Replacing residues in an antibody Fv against a bacterial RNA-binding protein

The target was an RNA-binding protein from the Terrabacteria group, or possibly one domain of it: MYLNNEPFQRVKAQTKKIELRLYDEKRQLLKENDFIEFTNRTTLEKITVQIIRLHRYTNFEELYKYFDKISIGYDESDTAHYQDMEQYYSMEEQEKYGVIGIEIELICERANT

The starting Fv, with its heavy and light chains each numbered sequentially: VH: QVQLVQSGAEMKKPGSSVKVSCKASGGTSDYYRIDWVRQAPGQGLEWMGGINAITGIAKYAEKFQGRLTITADRATNTAYMELSSLRFEDTAIYYCARADTDTGNPGYFDYWGQGTLVTVSS VL: DIVMTQSPLSLPVTPGEPASISCRSNQSRPPGAGEDPLNWYLQRPGQSPQVLIYFASNRFPGVPDRFSGSGSGTDFTLKISRVEAEDVGVYYCMQNYYQIFTFGPGTKVDIK

A model of the two together, with the target as the first chain:
Amino acid sequence: MYLNNEPFQRVKAQTKKIELRLYDEKRQLLKENDFIEFTNRTTLEKITVQIIRLHRYTNFEELYKYFDKISIGYDESDTAHYQDMEQYYSMEEQEKYGVIGIEIELICERANT
Amino acid sequence: QVQLVQSGAEMKKPGSSVKVSCKASGGTSDYYRIDWVRQAPGQGLEWMGGINAITGIAKYAEKFQGRLTITADRATNTAYMELSSLRFEDTAIYYCARADTDTGNPGYFDYWGQGTLVTVSS
Amino acid sequence: DIVMTQSPLSLPVTPGEPASISCRSNQSRPPGAGEDPLNWYLQRPGQSPQVLIYFASNRFPGVPDRFSGSGSGTDFTLKISRVEAEDVGVYYCMQNYYQIFTFGPGTKVDIK
């Protein structure tokens, strides 16, 4: 899976613990204890995480009620709004598929040098 | 390598409709959107709308709402635009463009089709 | 309504000299976005547009390093450190705001 540089660095720093996605066909195949390799879209650096838990909701409005903003990838200076996720997934898409919070733990064996 | 191949040029009368196809090939991900961008002679680029290839959900620029329909066929990796009630000012090159949707971030157009000239004349 | 502007609209250049193109939007990035969704395209004469820079500052693979992007918020700049003959064409900035895409008017770069 790919991440942009900012989210990637926050996963690597272990402050972002929840990845947010549409519950599309690809995400429906995920299982607890699976490993995900994230690739930084800009640097091509790779990190490996393990899925700890899968958190399914109807939409991001519901999801945002259960997680603090840092864990889902905001910075301390940000104001988190569930509507921010509409830049990626329209409300129509969320209503059709639902959404998923993928709880992850960093498993760092090596980084790209 | 991703390629977008569009259908050929069209000659149309005012009041008619045109349907342009865009076939995507060579990608490693099925998670993309196809957007349509037109360019009138001597003018800049104008975004018209786009469709997510997986969800089948389209968005339209307000200007084209009601005249533009965008569809996709997952079996053939082909997107279509249909513009109805054609006017002389709809004469343009119509491009399709691809954006990756699997990154969980707003897209940009990484690959473009060759363009389809649509000429509206009496 | 999002309004994108570019300056200059026409830029005659001498080969080997630097070039700079400005882009301004009346709309900053969406709240909570990790990156500025401002992208740069080149359309060479008779060709389809091609991406140069994505998310304000990232070069697309294969784009020469003489191209660089900078800026944030509402003000962005594309620079060409040493213009080459193949760099002739129209440069567009584009903003993505909640999956609504808006192009700037374009900057025509031409050799003097």

All structures and binding outcomes here were predicted by computation, not measured.

1. The first design changed heavy tyrosine 108 to arginine, light glycine 32 to isoleucine and light glycine 34 to arginine. These positions had only grazed the target, at Arg41, Tyr74/Asp84 and Glu6/Tyr88 respectively. The modelled interaction got much stronger, making this the running best. Light Ile32 packed against target Gly73, Tyr74, Asp84 and Met85, and light Arg34 formed salt bridges with target Asp75 and Asp78. Heavy Arg108 made no lasting contact, so the added light-chain packing and charge pairing probably mattered more.

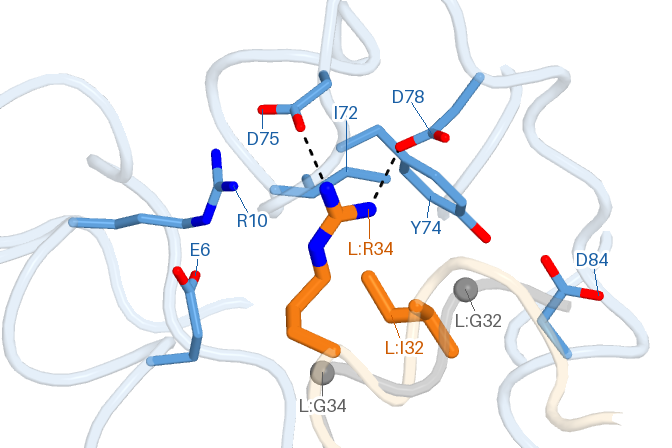
Light glycine 32 to isoleucine and glycine 34 to arginine near target Tyr74, Asp75, Asp78 and Asp84, with old side chains gray, new ones orange and target residues blue. In every panel, a dashed line is a polar contact in that particular model; a bond that most other predictions lack is treated as absent in the text.

2. Light proline 30, which rested on target Asp84 and Gln87, was changed to methionine. The design ranked lower and was dropped. Methionine found no stable contact, and light Pro31 lost its packing on target Tyr74 and Asp78. Proline's rigid ring may have held this loop in shape.

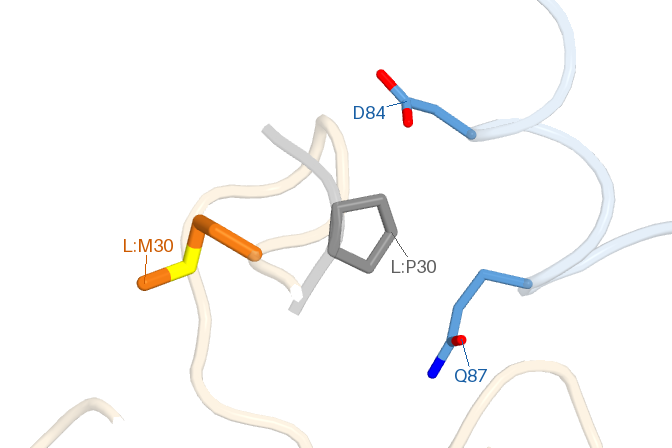
Light proline 30 to methionine, with target Asp84 and Gln87.

3. Heavy glycine 104 to threonine was combined with light arginine 34 to phenylalanine and light tyrosine 97 to proline. The glycine had hydrogen-bonded to target Tyr88, backbone to backbone, the arginine had paired with Asp75 and Asp78, and the tyrosine had brushed Gln87. This was a far poorer predicted binder and was discarded. The model could not place it reliably. Phenylalanine cannot form salt bridges, but any of the replacements could have been responsible.

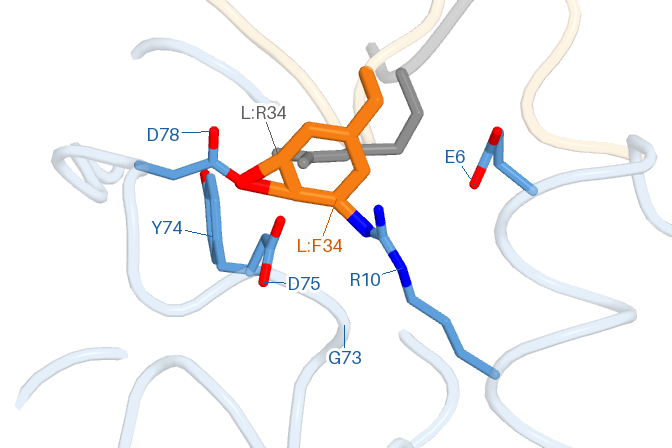
Light arginine 34 to phenylalanine, with target Glu6, Arg10, Asp75 and Asp78.

4. Light glutamate 35, which lay against target Glu6 and hydrogen-bonded to its backbone, became methionine. The replacement was predicted to be harmful, so glutamate stayed. Methionine kept the packing but not the hydrogen bond, suggesting that a polar tip suited this site.

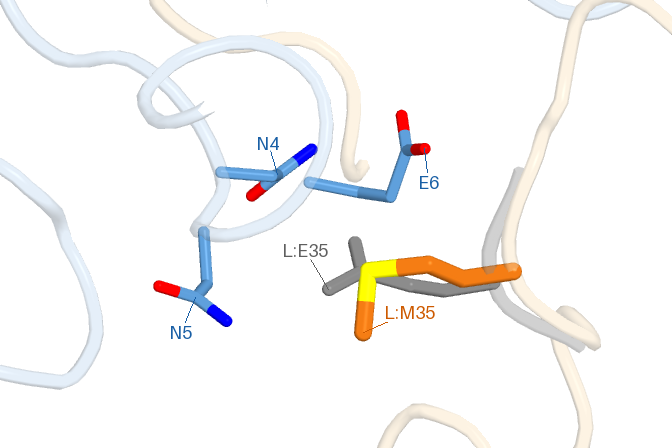
Light glutamate 35 to methionine, beside target Asn4, Asn5 and Glu6.

5. Heavy threonine 55 to glutamate altered a residue that hydrogen-bonded to target Glu93 and packed on it and Tyr97. The design ranked about level with the running best, which stood. Glutamate preserved the packing but lost that bond and brought negative charge near target Asp24 and Glu93. The contacts did not explain why this was tolerated.

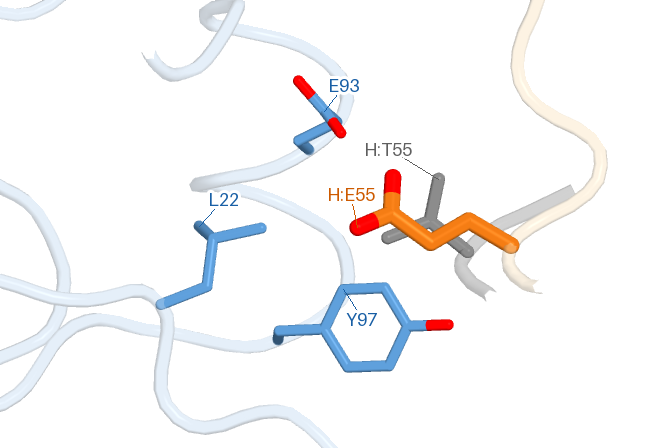
Heavy threonine 55 to glutamate, with target Glu93 and Tyr97.

6. Heavy threonine 101, in marginal contact with target Arg41, was changed to valine. This was predicted to be harmless, but was not adopted. Valine made no persistent contact, and the hydroxyl it displaced had probably contributed little.

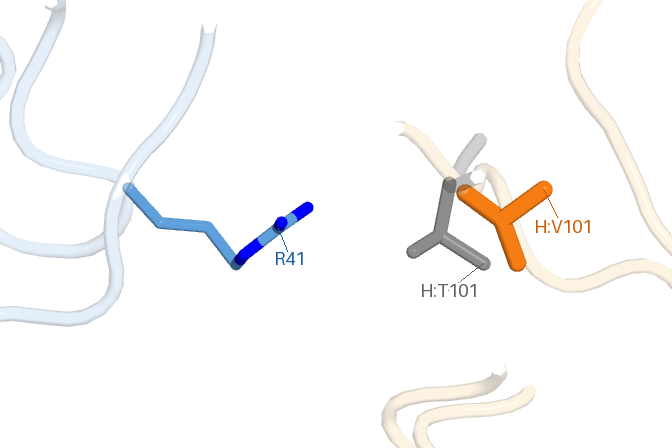
Heavy threonine 101 to valine, with target Arg41.

7. This design changed light proline 37 to tyrosine, asparagine 58 to glutamine and tyrosine 98 to lysine. The first two had skimmed target Gln87 and Thr42 respectively, while the third had packed on Asp84 and Glu86. The modelled interaction was essentially unchanged, and the running best remained. Light Tyr37 hydrogen-bonded to target Asn4, light Gln58 packed on Thr42, and light Lys98 bonded to the Gln83 backbone. Extra contacts did not guarantee a gain.

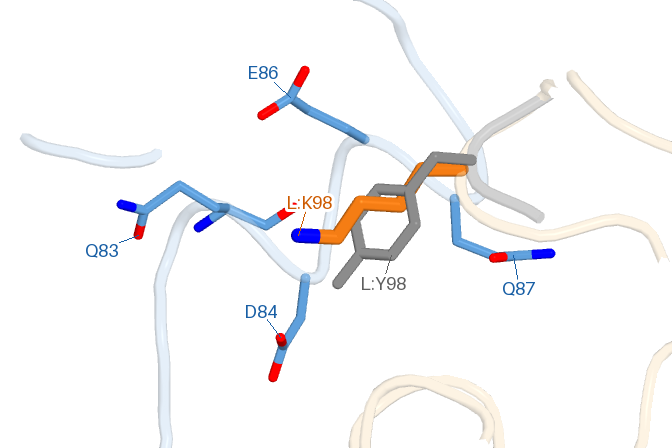
Light tyrosine 98 to lysine, with target Gln83, Asp84, Glu86 and Gln87.

8. Heavy tyrosine 31 to phenylalanine came with light glutamate 35 to leucine and light phenylalanine 55 to isoleucine. The old residues had touched target Lys26, Glu6 and Asn4 respectively. By the model, the design was much less likely to bind, and it was set aside. Heavy Phe31 and light Ile55 retained their partners, but light Leu35 left target Glu6, and light Pro30 and Pro31 lost packing. A nonpolar residue at light 35 may again have unsettled the loop, though the other replacements could have contributed.

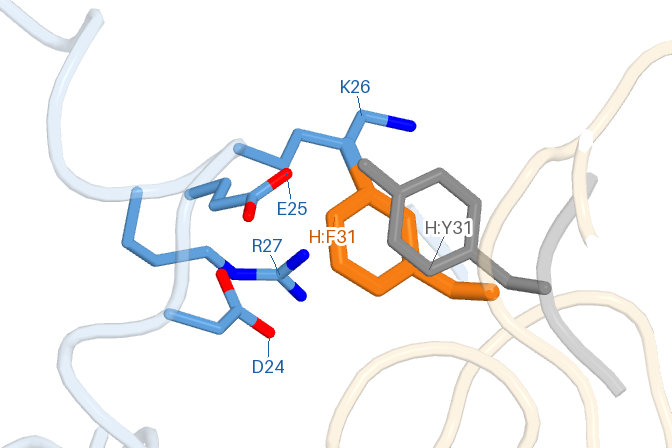
Heavy tyrosine 31 to phenylalanine, with target Asp24, Glu25 and Lys26.

9. Light isoleucine 32, nestled against target Gly73, Tyr74, Asp84 and Met85, became tyrosine. The modelled interaction got much weaker, so isoleucine was kept. Tyrosine lay on target His81 and Asp84 instead, and both preceding prolines lost contacts. The ring was probably too bulky for the original spot.

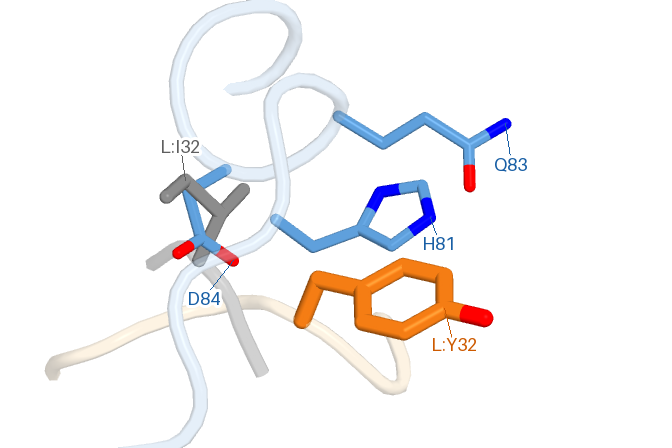
Light isoleucine 32 to tyrosine near target His81 and Asp84, with the old binder overlaid on the new pose.

10. Heavy asparagine 52, which hydrogen-bonded to target Glu93, was changed to arginine. The replacement was predicted to be helpful and entered the running best. Arginine formed a salt bridge with target Glu93, packed on Tyr89 and hydrogen-bonded to the Tyr88 backbone. Its positive charge and longer reach likely explained the gain.

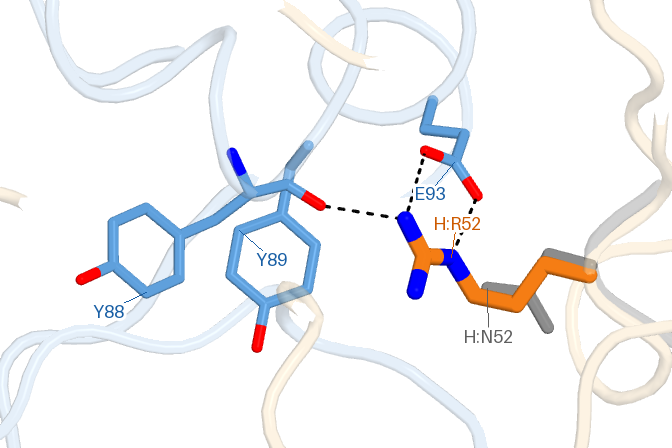
Heavy asparagine 52 to arginine, with target Tyr88, Tyr89 and Glu93.

11. Heavy isoleucine 54 to histidine joined light isoleucine 32 to glycine and light tyrosine 98 to lysine. The old side chains had packed on target Glu25, the Tyr74 patch and Asp84/Glu86 respectively. The design ranked about the same and was not carried forward. Heavy His54 hydrogen-bonded to target Asp24, light Gly32 to Asp84 through its own backbone, and light Lys98 to the Gln83 backbone. These bonds may have offset the lost packing, and isoleucine at light 32 did not appear essential.

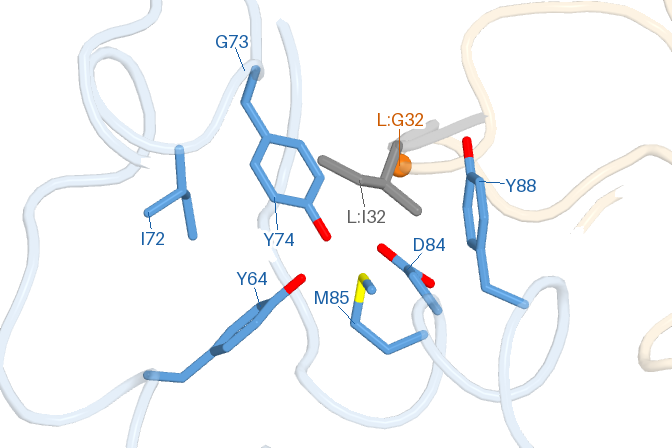
Light isoleucine 32 to glycine, with target Gly73, Tyr74, Asp84 and Met85.

12. The heavy chain received aspartate 100 to tyrosine, threonine 103 to methionine and glycine 104 to isoleucine. The threonine had packed on target Tyr2 and Leu3, while the aspartate had grazed Arg41 and the glycine Gln87 to Tyr89. The design ranked far lower and was abandoned. Heavy Tyr100 reached target Arg41 and heavy Ile104 met Arg21, but heavy Met103 had no steady partner. Together, the larger side chains may have distorted the loop.

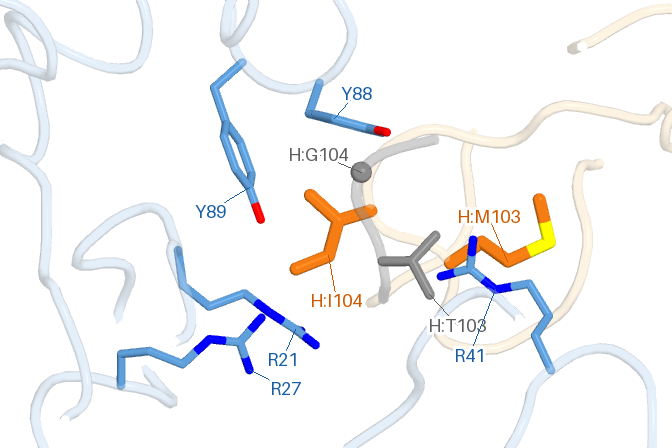
Heavy threonine 103 to methionine and glycine 104 to isoleucine, with target Arg21, Arg41 and Tyr88 and the old binder overlaid on the new pose.

13. Heavy aspartate 102 to glutamate was combined with heavy arginine 108 to tyrosine and light glutamate 35 to aspartate. The aspartate had formed salt bridges with target Arg21, Lys26 and Arg27, the arginine had sat near Arg41, and the glutamate had packed on Asn5 and Glu6. This better predicted binder became the running best. Heavy Glu102 kept only the Lys26 salt bridge but packed on target Tyr2, and light Asp35 hydrogen-bonded to the Glu6 backbone. Restoring heavy Tyr108 removed a likely repulsion from target Arg41. No replacement could be credited alone.

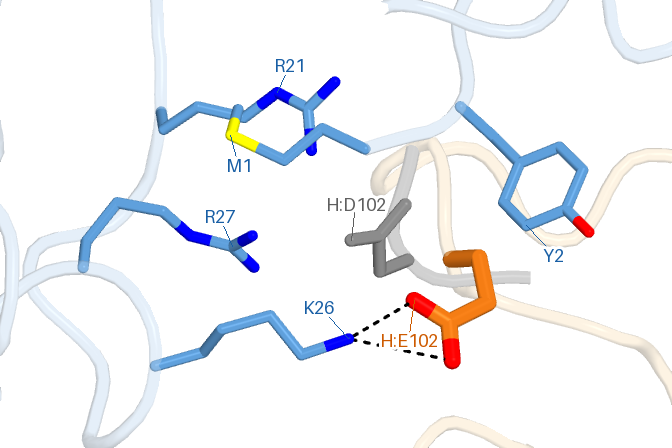
Heavy aspartate 102 to glutamate, with target Tyr2, Arg21, Lys26 and Arg27.

14. Heavy arginine 52 to tyrosine accompanied heavy glutamate 102 to aspartate and light proline 31 to tyrosine. The old residues had engaged target Tyr88/Tyr89/Glu93, Tyr2/Arg21/Lys26 and Tyr74/Asp78 respectively. The combination was predicted to be very harmful and was not kept. Heavy Asp102 regained target Arg27, but heavy Tyr52 merely packed on Glu93, and light Tyr31 shifted to Asp84. Since earlier running bests had carried heavy Asp102, the tyrosines were the likelier causes.

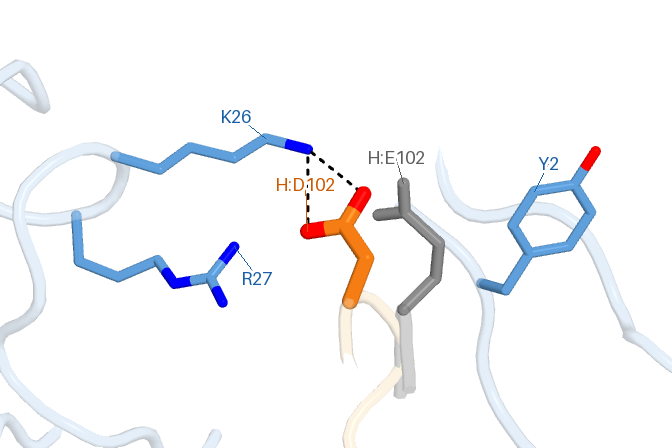
Heavy glutamate 102 to aspartate, with target Tyr2, Lys26 and Arg27.

15. Heavy arginine 52 to tyrosine was tried with heavy aspartate 100 to threonine and glycine 107 to alanine. The arginine had paired with target Glu93, the aspartate had brushed Arg41, and the glycine had lacked a regular partner. The modelled interaction weakened sharply, leaving the running best in place. Contacts at heavy 100 and 107 were unchanged, while heavy Tyr52 could only pack on target Glu93. Losing arginine's salt bridge and reach was the probable cause, although it was not tested alone.

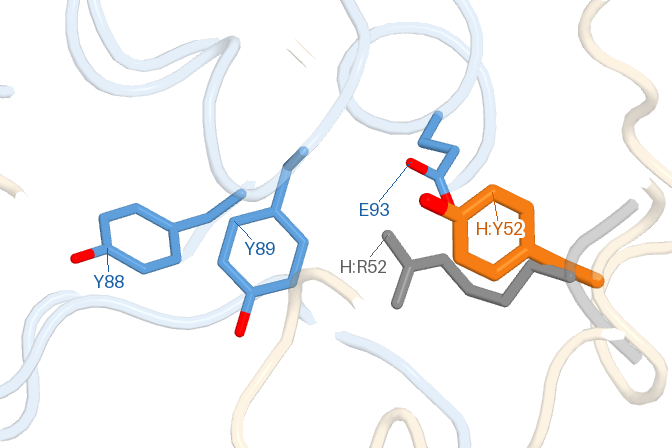
Heavy arginine 52 to tyrosine, with target Tyr88, Tyr89 and Glu93.

Design 13 was the best overall, a far better predicted binder than the start, with a confidently modelled interface. It carried heavy Arg52 and Glu102 and light Ile32, Arg34 and Asp35: VH: QVQLVQSGAEMKKPGSSVKVSCKASGGTSDYYRIDWVRQAPGQGLEWMGGIRAITGIAKYAEKFQGRLTITADRATNTAYMELSSLRFEDTAIYYCARADTETGNPGYFDYWGQGTLVTVSS VL: DIVMTQSPLSLPVTPGEPASISCRSNQSRPPIARDDPLNWYLQRPGQSPQVLIYFASNRFPGVPDRFSGSGSGTDFTLKISRVEAEDVGVYYCMQNYYQIFTFGPGTKVDIK

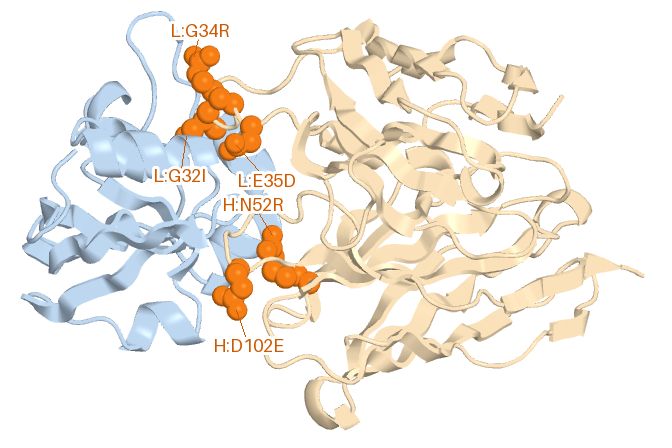
The final complex, with the target pale blue, the binder pale orange and side chains that differ from the start as orange spheres.

The predictions favored matching this target's charged patches. Arginine at heavy 52, facing target Glu93, had the clearest individual support. The best designs also placed arginine at light 34 against target Asp75 and Asp78, and an acid at heavy 102 against Lys26. At light 35, the model preferred an acid able to hydrogen-bond to the target Glu6 backbone. Around target Tyr74, Asp84 and Gln87, it favored compact packing from light Pro30, Pro31 and Ile32.

The predictions argued against tyrosine at light 32 or heavy 52, methionine at light 30 and nonpolar residues at light 35. Larger residues at heavy 104 also warranted caution, though they were only tried in combination.